Biochemist: What surface of the target does this binder cover?

Structural biologist: The target is 8-oxo-dGTP diphosphatase from Gracilimonas. The binder, a 63-residue minibinder, lays two helices across a long loop, the strand that follows it and the edges of nearby helices. All the structures and binding outcomes here are computed; none is measured.

Biochemist: The target sequence is: MSGERLTGKVRLRACGLLIEDGKLLLVELHSPVNKAWTWLPPGGGVEFGETLEEALVREFKEETGLVISVDDRVKVNEVITPKIHAVEFYFRVKRERGQLGLGSDPELEEDKQLLRNIDFFTREELKNMTVAPDFLFELDF

The starting binder, our first template, is: MYTKEFREAVANLIALKARLFRVALKRPPDISDEELKDFIESSLKNFKRTLKRLLAEEAARQQ

Co-folded model of the target and the binder:
């Protein structure tokens, strides 16, 4: 090996803020950043050749079964730890069709995070949960 | 008598939980028995919470 070659990668993630009836949709997965079961907005990694919106629509449907439209970008969040470097783009989204649980099963790849729960929460309910990223506590809904 | 809205919401909740369980049980065996137990317990706790919310909404609808 030629020595000092860096092997870390920066990941781009697109995430959706679906707010209905004053509640925010969250998924629960075991976060590699927190090393704990954490509630966070649905979303995922951008694949080569996708726009942020294309990745978001794809990942949102895969995780929740919902078909969404993408509105404005609300926040860019950076996650930097010794093992993780991600730039996350948060968009407001709207449900165009579908019901939770009625979509296709997601791909069963070993590197995919298992989702333990999917549900809607009020802003007040977030205070008693493990939630990420922190800006969700400042979000108006 | 429970409304159509309530019946559909409960059906969707059951479908969601079933989907999450199917995915977890098909996952390669890197999930330990303890992790699977915690998954099941968390899912049932969330189901109960959501059902309580749906029942409260239904009661309000029928007033």
């Amino acid at each position: 090996m030629s020595g000092e070659r860096l092997t870390g990668k920066v990941r781009l993630r697109a995430c959706g803020l679906l707010i209905e009836d004053g509640k925010l949709l969250l998924v629960e997965l075991h976060s590699p950043v927190n090393k704990a079961w954490t509630w966070l907005p649905p979303g995922g990694g951008v694949e080569f050749g996708e726009t942020l919106e294309e990745a978001l629509v794809r990942e949102f449907k895969e995780e929740t079964g919902l078909v969404i439209s993408v509105d404005d970008r609300v926040k860019v969040n950076e996650v930097i730890t010794p093992k993780i470097h991600a730039v996350e783009f948060y968009f407001r989204v709207k449900r165009e069709r579908g019901q939770l649980g009625l979509g296709s099963d997601p791909e069963l790849e070993e590197d995919k995070q298992l989702l333990r729960n999917i549900d809607f929460f009020t802003r007040e309910e977030l205070k008693n949960m493990t939630v990420a990223p922190d800006f969700l506590f400042e979000l108006d809904f | 008598m429970y409304t159509k809205e309530f019946r559909e919401a409960v059906a969707n909740l059951i479908a969601l939980k079933a989907r999450l369980f199917r995915v977890a049980l098909k996952r390669p065996p890197d999930i330990s028995d303890e992790e699977l137990k915690d998954f099941i317990e968390s899912s049932l706790k969330n189901f109960k919470r959501t059902l309580k919310r749906l029942l409260a909404e239904e009661a309000a609808r029928q007033q």

Can you tell me whether N12Y in the binder improves or worsens binding?

Structural biologist: Asn12, in helix 1, rests against the target's Gln99 and hydrogen-bonds to it. The mutation is predicted to worsen binding. Tyrosine reaches both Gln99 and Leu102, but the hydrogen bond goes, and the binder's Arg19, Val23 and Arg27 each lose some contact. The ring may nudge the helix out of place. The template stays.

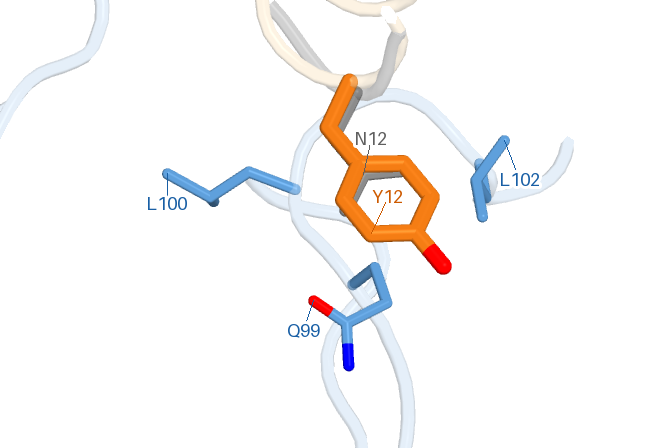
N12Y beside the target's Gln99, Leu100 and Leu102, with the old side chain gray, the new one orange and target residues blue. Here and below, any dashes link polar atoms that lie close in one sampled model; some don't hold up in repeat predictions, and the text doesn't count them.

Biochemist: How would you rate K17Q+F39Q?

Structural biologist: Lys17, in helix 1, hydrogen-bonds to the target's Asn117, while Phe39, in helix 2, lies against its Leu115 and Arg116. The pair is predicted to be very harmful, leaving no reliable bound arrangement. Losing a charge or an aromatic face could be responsible, and this mutant cannot separate them.

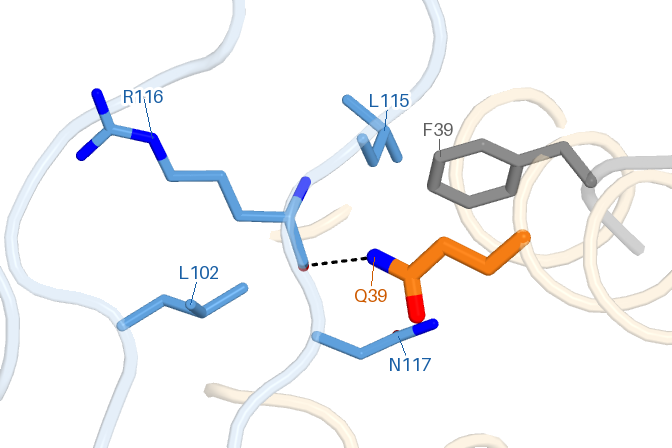
F39Q near the target's Leu115, Arg116 and Asn117.

Biochemist: Which direction does affinity move with R49V?

Structural biologist: Arg49, in helix 2, forms salt bridges with the target's Asp119 and Glu125, hydrogen-bonds to the Phe120 backbone and leans on Phe121. Predicted affinity moves sharply downward, and the binder has no dependable placement. Valine is short and uncharged, so it presumably cannot serve this acidic patch.

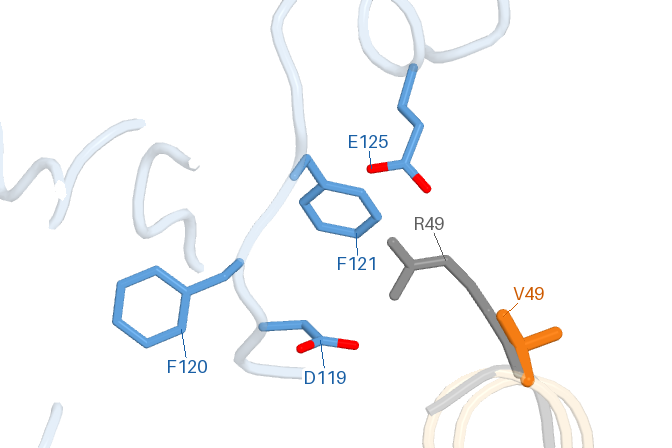
R49V laid onto the template's pose, with the target's Asp119, Phe120, Phe121 and Glu125.

Biochemist: Is R22A+I31V a neutral change?

Structural biologist: Arg22, in helix 1, pairs with the target's Asp105, and Ile31, in the connecting loop, only grazes its Leu114. The change is predicted to be strongly detrimental, with the docking left uncertain. Removing the salt bridge is the obvious suspect, but the smaller loop residue could matter too.

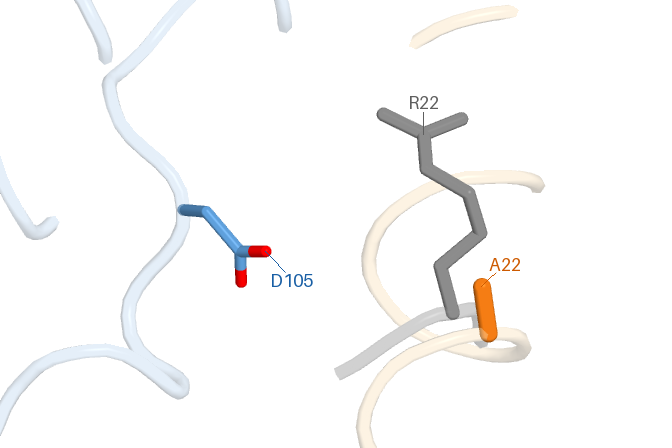
R22A opposite the target's Asp105.

Biochemist: Does A24W reduce affinity?

Structural biologist: Ala24, late in helix 1, touches the target's Leu114. With the mutation, predicted affinity increases. Tryptophan spreads across Trp37, Leu114 and Arg116 and hydrogen-bonds to the Leu115 backbone. The binder's Leu20, Arg27 and Phe39 give up some contact, but the large ring apparently compensates by covering surface that a methyl group cannot reach. This mutant becomes the template.

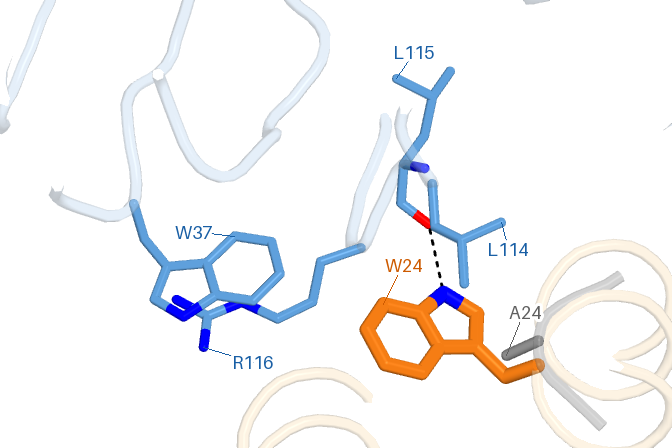
A24W among the target's Trp37, Leu114, Leu115 and Arg116.

Biochemist: Does R19M+T50I improve or worsen binding?

Structural biologist: Arg19, in helix 1, hydrogen-bonds to the target backbone at Glu62, Glu63 and Ser104 and lies along Gly101 and Pro106. Thr50, in helix 2, hydrogen-bonds to the target's Asp119. Modelled binding worsens greatly, and no convincing complex emerges. Both mutations remove hydrogen-bond donors, so this mutant alone cannot assign the blame.

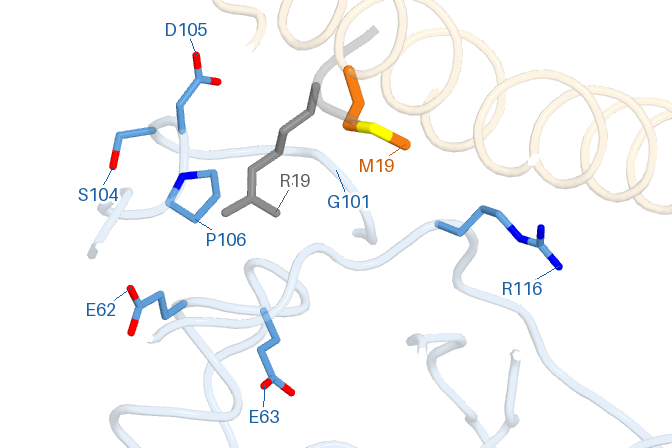
R19M laid onto the template's pose, near the target's Glu62, Glu63, Gly101, Ser104 and Pro106.

Biochemist: Rate F39N for me.

Structural biologist: In the current template, Phe39 rests on the target's Arg116. The mutation is predicted to be very harmful. Asparagine keeps that contact, adds a hydrogen bond to Arg116 and touches Trp37. Meanwhile, the binder's Trp24 leaves Arg116, and its Arg53 loses a backbone hydrogen bond to the target's Phe120. The contacts hardly explain so large a drop; perhaps the phenyl ring also supports the binder's own fold.

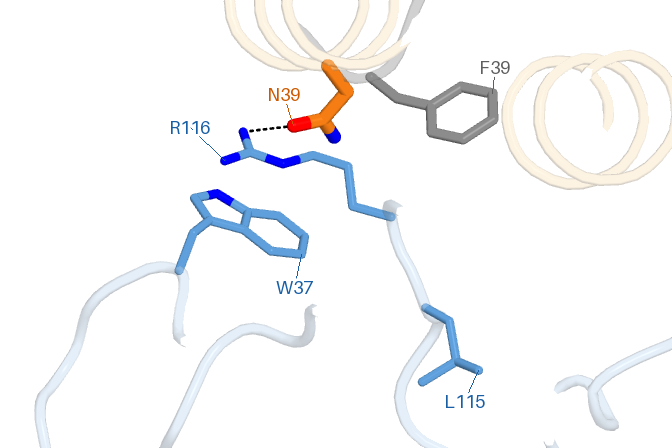
F39N beside the target's Trp37, Leu115 and Arg116.

Biochemist: Which way does affinity go with S43P?

Structural biologist: Ser43, within helix 2, just brushes the target's Asn117. Predicted affinity falls steeply, with no trustworthy binding geometry. Proline lacks the backbone amide hydrogen that a helix needs, so it probably distorts the segment presenting the binder's Ser42 and Asn46 to the target's strand.

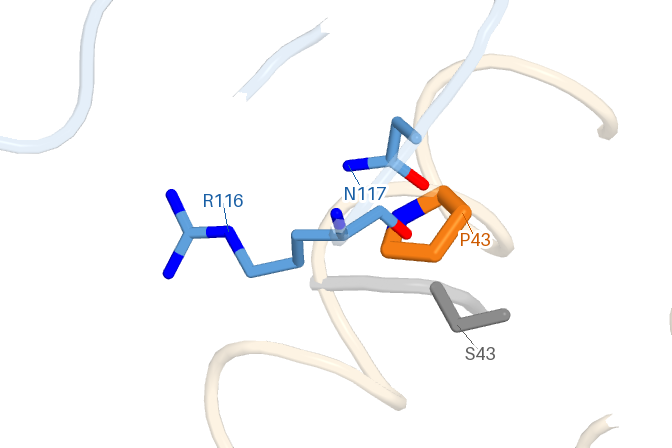
S43P laid onto the template's pose, near the target's Arg116 and Asn117.

Biochemist: Is F39L neutral as far as binding goes?

Structural biologist: It replaces the ring lying on the target's Arg116 with a branched hydrocarbon. The prediction is strongly detrimental, and the binder's position becomes uncertain. Hydrophobicity alone seems insufficient here. A flat aromatic face may suit the arginine, and the surrounding binder residues, better than either leucine or asparagine.

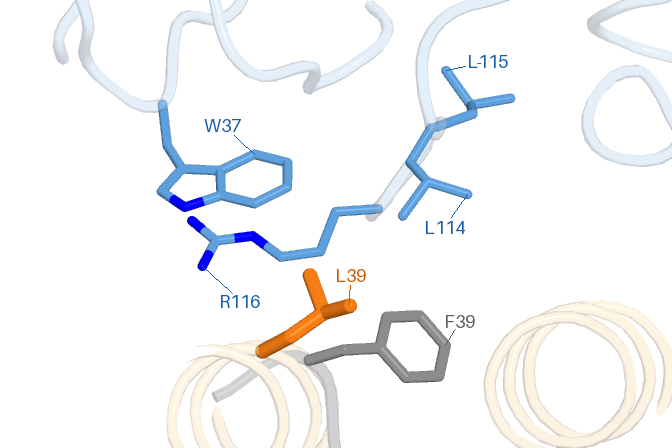
F39L with the target's Trp37, Leu114, Leu115 and Arg116.

Biochemist: Does R19L lower affinity?

Structural biologist: Arg19 is the residue bonding to the target backbone at Glu62, Glu63 and Ser104. Yes, predicted affinity decreases. Leucine retains only the contact with Pro106. The binder's Arg22 also loses its salt bridge to the target's Asp105, and its Leu20 and Val23 lose some packing. Arginine's long reach and hydrogen-bond donors probably hold this region together, which neither leucine nor methionine could do in the same way.

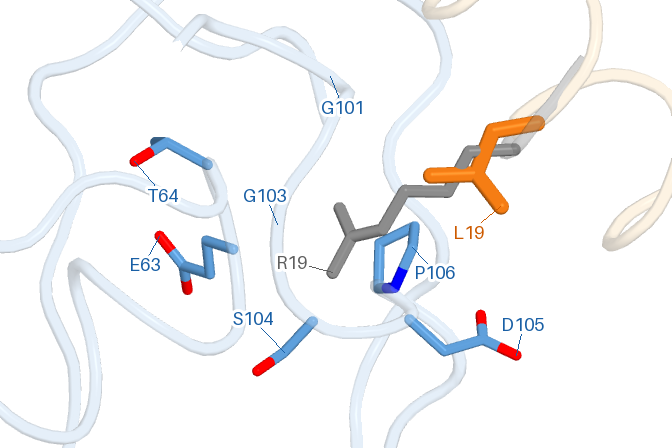
R19L near the target's Glu63, Gly101, Ser104, Asp105 and Pro106.

Biochemist: Can you tell me whether N46K+R49H helps or hurts?

Structural biologist: Asn46, in helix 2, sits against the target's Asn117 and hydrogen-bonds to Asp119. Arg49 bridges Asp119 and Glu125 and touches Phe121. The pair is expected to hurt binding badly, and it yields no credible docking. Histidine is shorter than arginine and mostly uncharged, and a nearby lysine apparently cannot make up for it. That fits R49V, although the lysine could be disruptive itself.

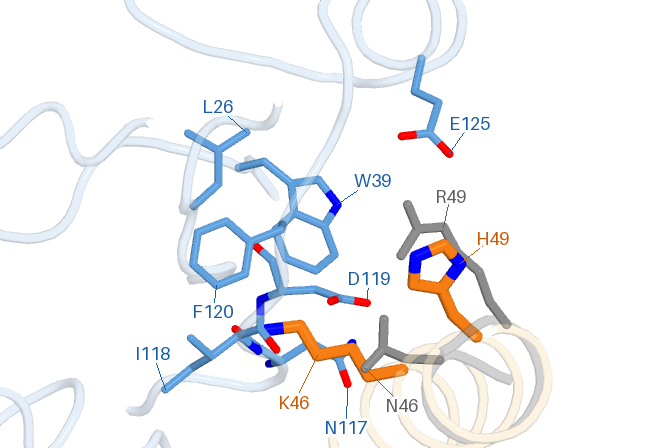
N46K+R49H laid onto the template's pose, with the target's Asn117, Asp119, Phe120 and Glu125.

Biochemist: What is your rating of F39W+R53M?

Structural biologist: Phe39 lies on the target's Arg116. Arg53, further along helix 2, pairs with the target's Asp119, hydrogen-bonds to the Phe120 backbone and touches Lys23. The prediction is very harmful, with no well-defined complex. Tryptophan may be too bulky, or the lost charge may be decisive; either could account for it.

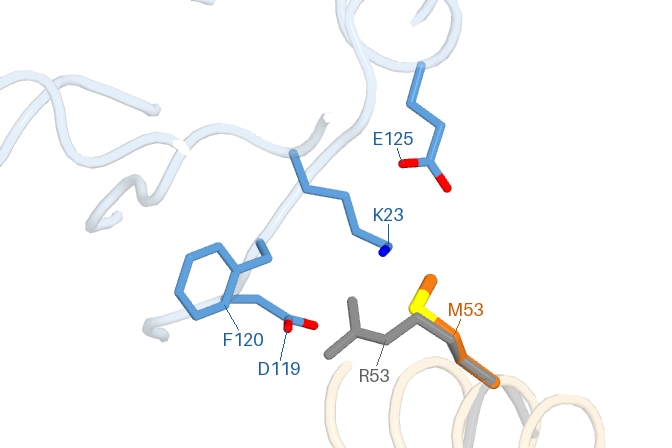
R53M laid onto the template's pose, near the target's Lys23, Asp119, Phe120 and Glu125.

Biochemist: Where does affinity move with W24I?

Structural biologist: Trp24 covers the target's Trp37, Leu114 and Arg116 and bonds to the Leu115 backbone. Computed affinity moves far downward, and the binder finds no secure placement. Isoleucine has neither the broad ring nor its hydrogen-bond donor. Since alanine does support a complex here, isoleucine's branching close to the backbone may also fit poorly.

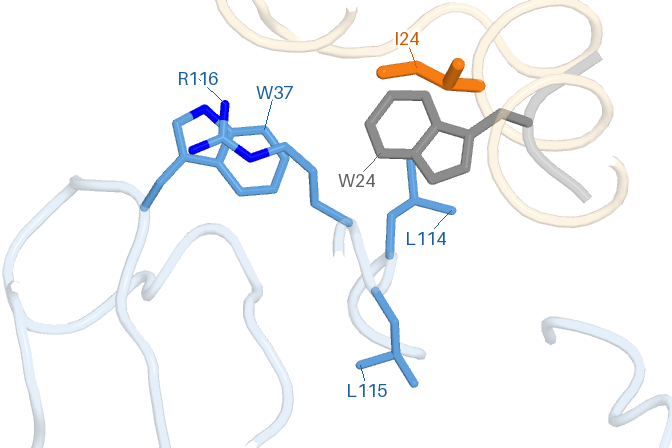
W24I among the target's Trp37, Leu114, Leu115 and Arg116.

Biochemist: Would A15I be neutral?

Structural biologist: Ala15, in helix 1, makes only glancing contact with the target's Gly101 and Leu102. The mutation is predicted to be detrimental. Isoleucine presses on both, and the binder's Leu20 regains the target's Ile118, but Arg19 loses its hydrogen bonds to the target backbone at Glu63 and Ser104. The added bulk seems to buy packing at the expense of that polar anchor.

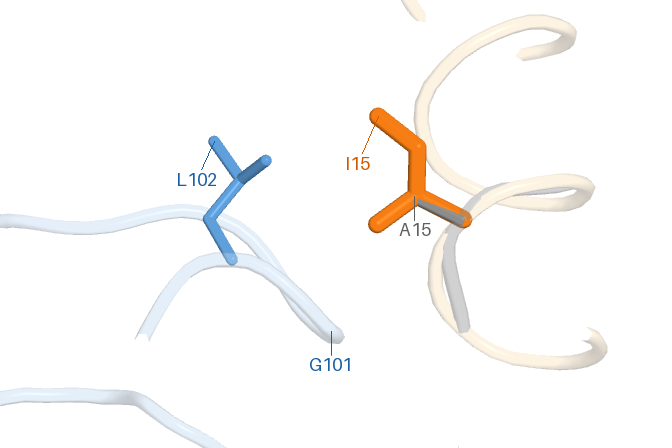
A15I against the target's Gly101 and Leu102.

Biochemist: Does L20P reduce affinity for the target?

Structural biologist: Leu20, within helix 1, nestles against the target's Leu115 and Asn117. Yes, predicted affinity decreases greatly, and the bound arrangement becomes unreliable. Proline removes much of the packing surface and probably bends the helix right beside the binder's Arg19. The template is still the A24W mutant.

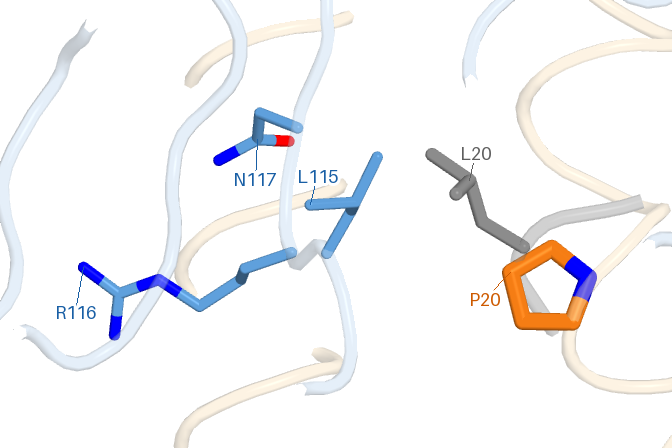
L20P laid onto the template's pose, beside the target's Leu115, Arg116 and Asn117.

Biochemist: Does N12Y+P28Y improve binding or worsen it?

Structural biologist: Asn12 touches and hydrogen-bonds to the target's Gln99, while Pro28, in the binder's loop, has no consistent partner on the target. The pair is predicted to improve binding and becomes the template. Tyr12 lies on Gln99 and Leu102, and Tyr28 reaches Leu114. The binder's Ala15, Leu20 and Val23 gain packing, while Arg19 loses its bond to the target's Glu63 and Trp24 leaves Arg116.

Biochemist: Yet N12Y alone lowers predicted binding.

Structural biologist: On the starting design, yes. That makes Tyr28's added cover of the hydrophobic patch an attractive explanation. But P28Y never appears alone, and Trp24 is now present, so the credit belongs to the pair in this setting.

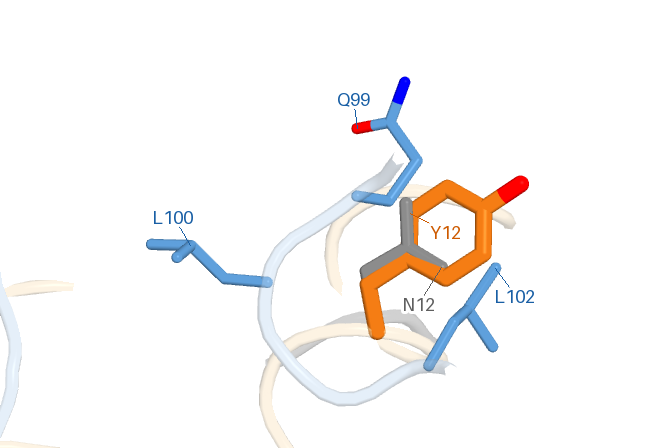
N12Y with the target's Gln99, Leu100 and Leu102.

Biochemist: How do you rate N46T?

Structural biologist: Asn46 rests on the target's Asn117 and hydrogen-bonds to Asp119. The mutation is harmful, by prediction. Threonine still touches Asn117 and now hydrogen-bonds to it, but no longer engages Asp119. Asparagine's longer reach probably lets it span both strand residues, so the template keeps it.

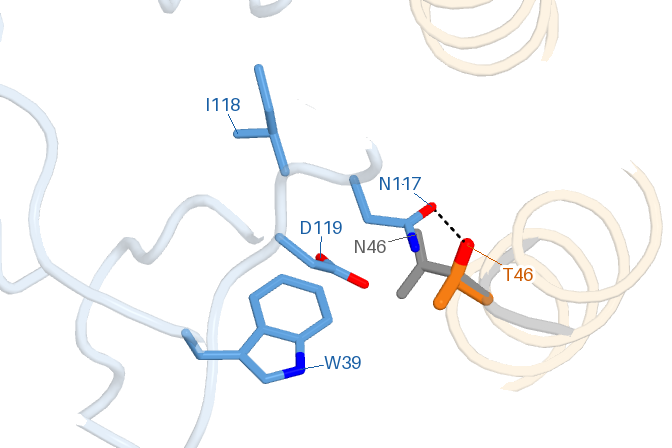
N46T near the target's Asn117, Ile118 and Asp119.

Biochemist: Which direction does affinity move with T50I?

Structural biologist: Thr50 hydrogen-bonds to the target's Asp119. Predicted affinity moves upward, and this mutant becomes the template. Isoleucine sits against Asp119 without that bond, while the binder's Val23 and Arg53 lose contact with the target's Asp105 and Lys23, respectively. The contacts don't clearly explain the gain. Perhaps Asp119 has enough polar partners in the binder's Asn46, Arg49 and Arg53, making a snug fit more useful. The result also points to R19M as the likelier problem in R19M+T50I, though the templates differ.

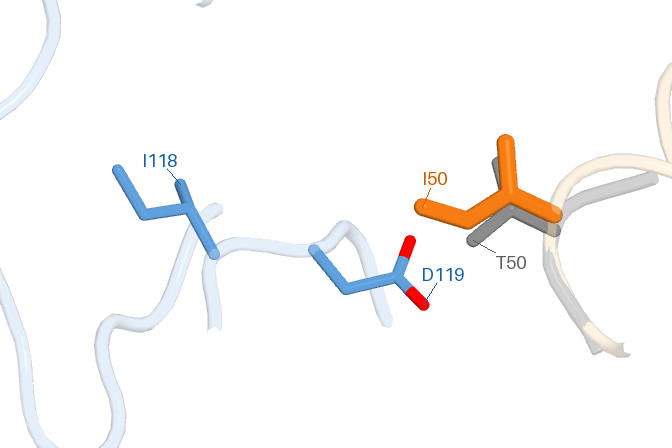
T50I beside the target's Ile118 and Asp119.

Biochemist: Which design comes out best overall?

Structural biologist: The one carrying N12Y+A24W+P28Y+T50I. It is predicted to bind far better than the start, with a confidently modelled interface.

Its sequence is: MYTKEFREAVAYLIALKARLFRVWLKRYPDISDEELKDFIESSLKNFKRILKRLLAEEAARQQ

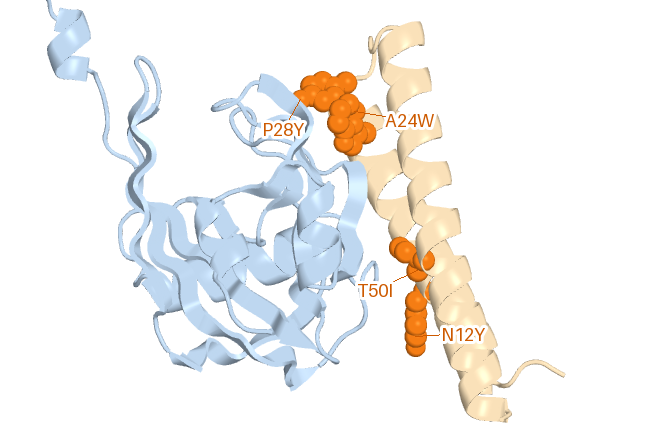
The whole final complex, with the target pale blue, the binder pale orange and side chains that differ from the start as orange spheres.

Biochemist: So what does this target want from a binder?

Structural biologist: The predictions favor long, positively charged side chains at its polar sites. The binder's Arg19 bonds to the target backbone at Glu62, Glu63 and Ser104, and Arg49 pairs with Asp119 and Glu125. Arg22 and Arg53 add salt bridges to the target's Asp105 and Asp119, though neither is mutated alone. Near Asp119, asparagine is preferred to threonine at binder position 46, and isoleucine to threonine at 50.

They also favor aromatics around the target's Trp37, Leu114 and Arg116: tryptophan at binder position 24 and phenylalanine at 39. Tyrosines at 12 and 28 are supported as a pair. The binder's Leu16 and Leu20 supply nonpolar packing between the target's loop and strand.

The predictions argue against proline within the helices, extra bulk at binder position 15, trading away the anchoring arginines, and replacing the rings at 24 or 39 with smaller side chains. They favor a new contact only when it outweighs what it displaces.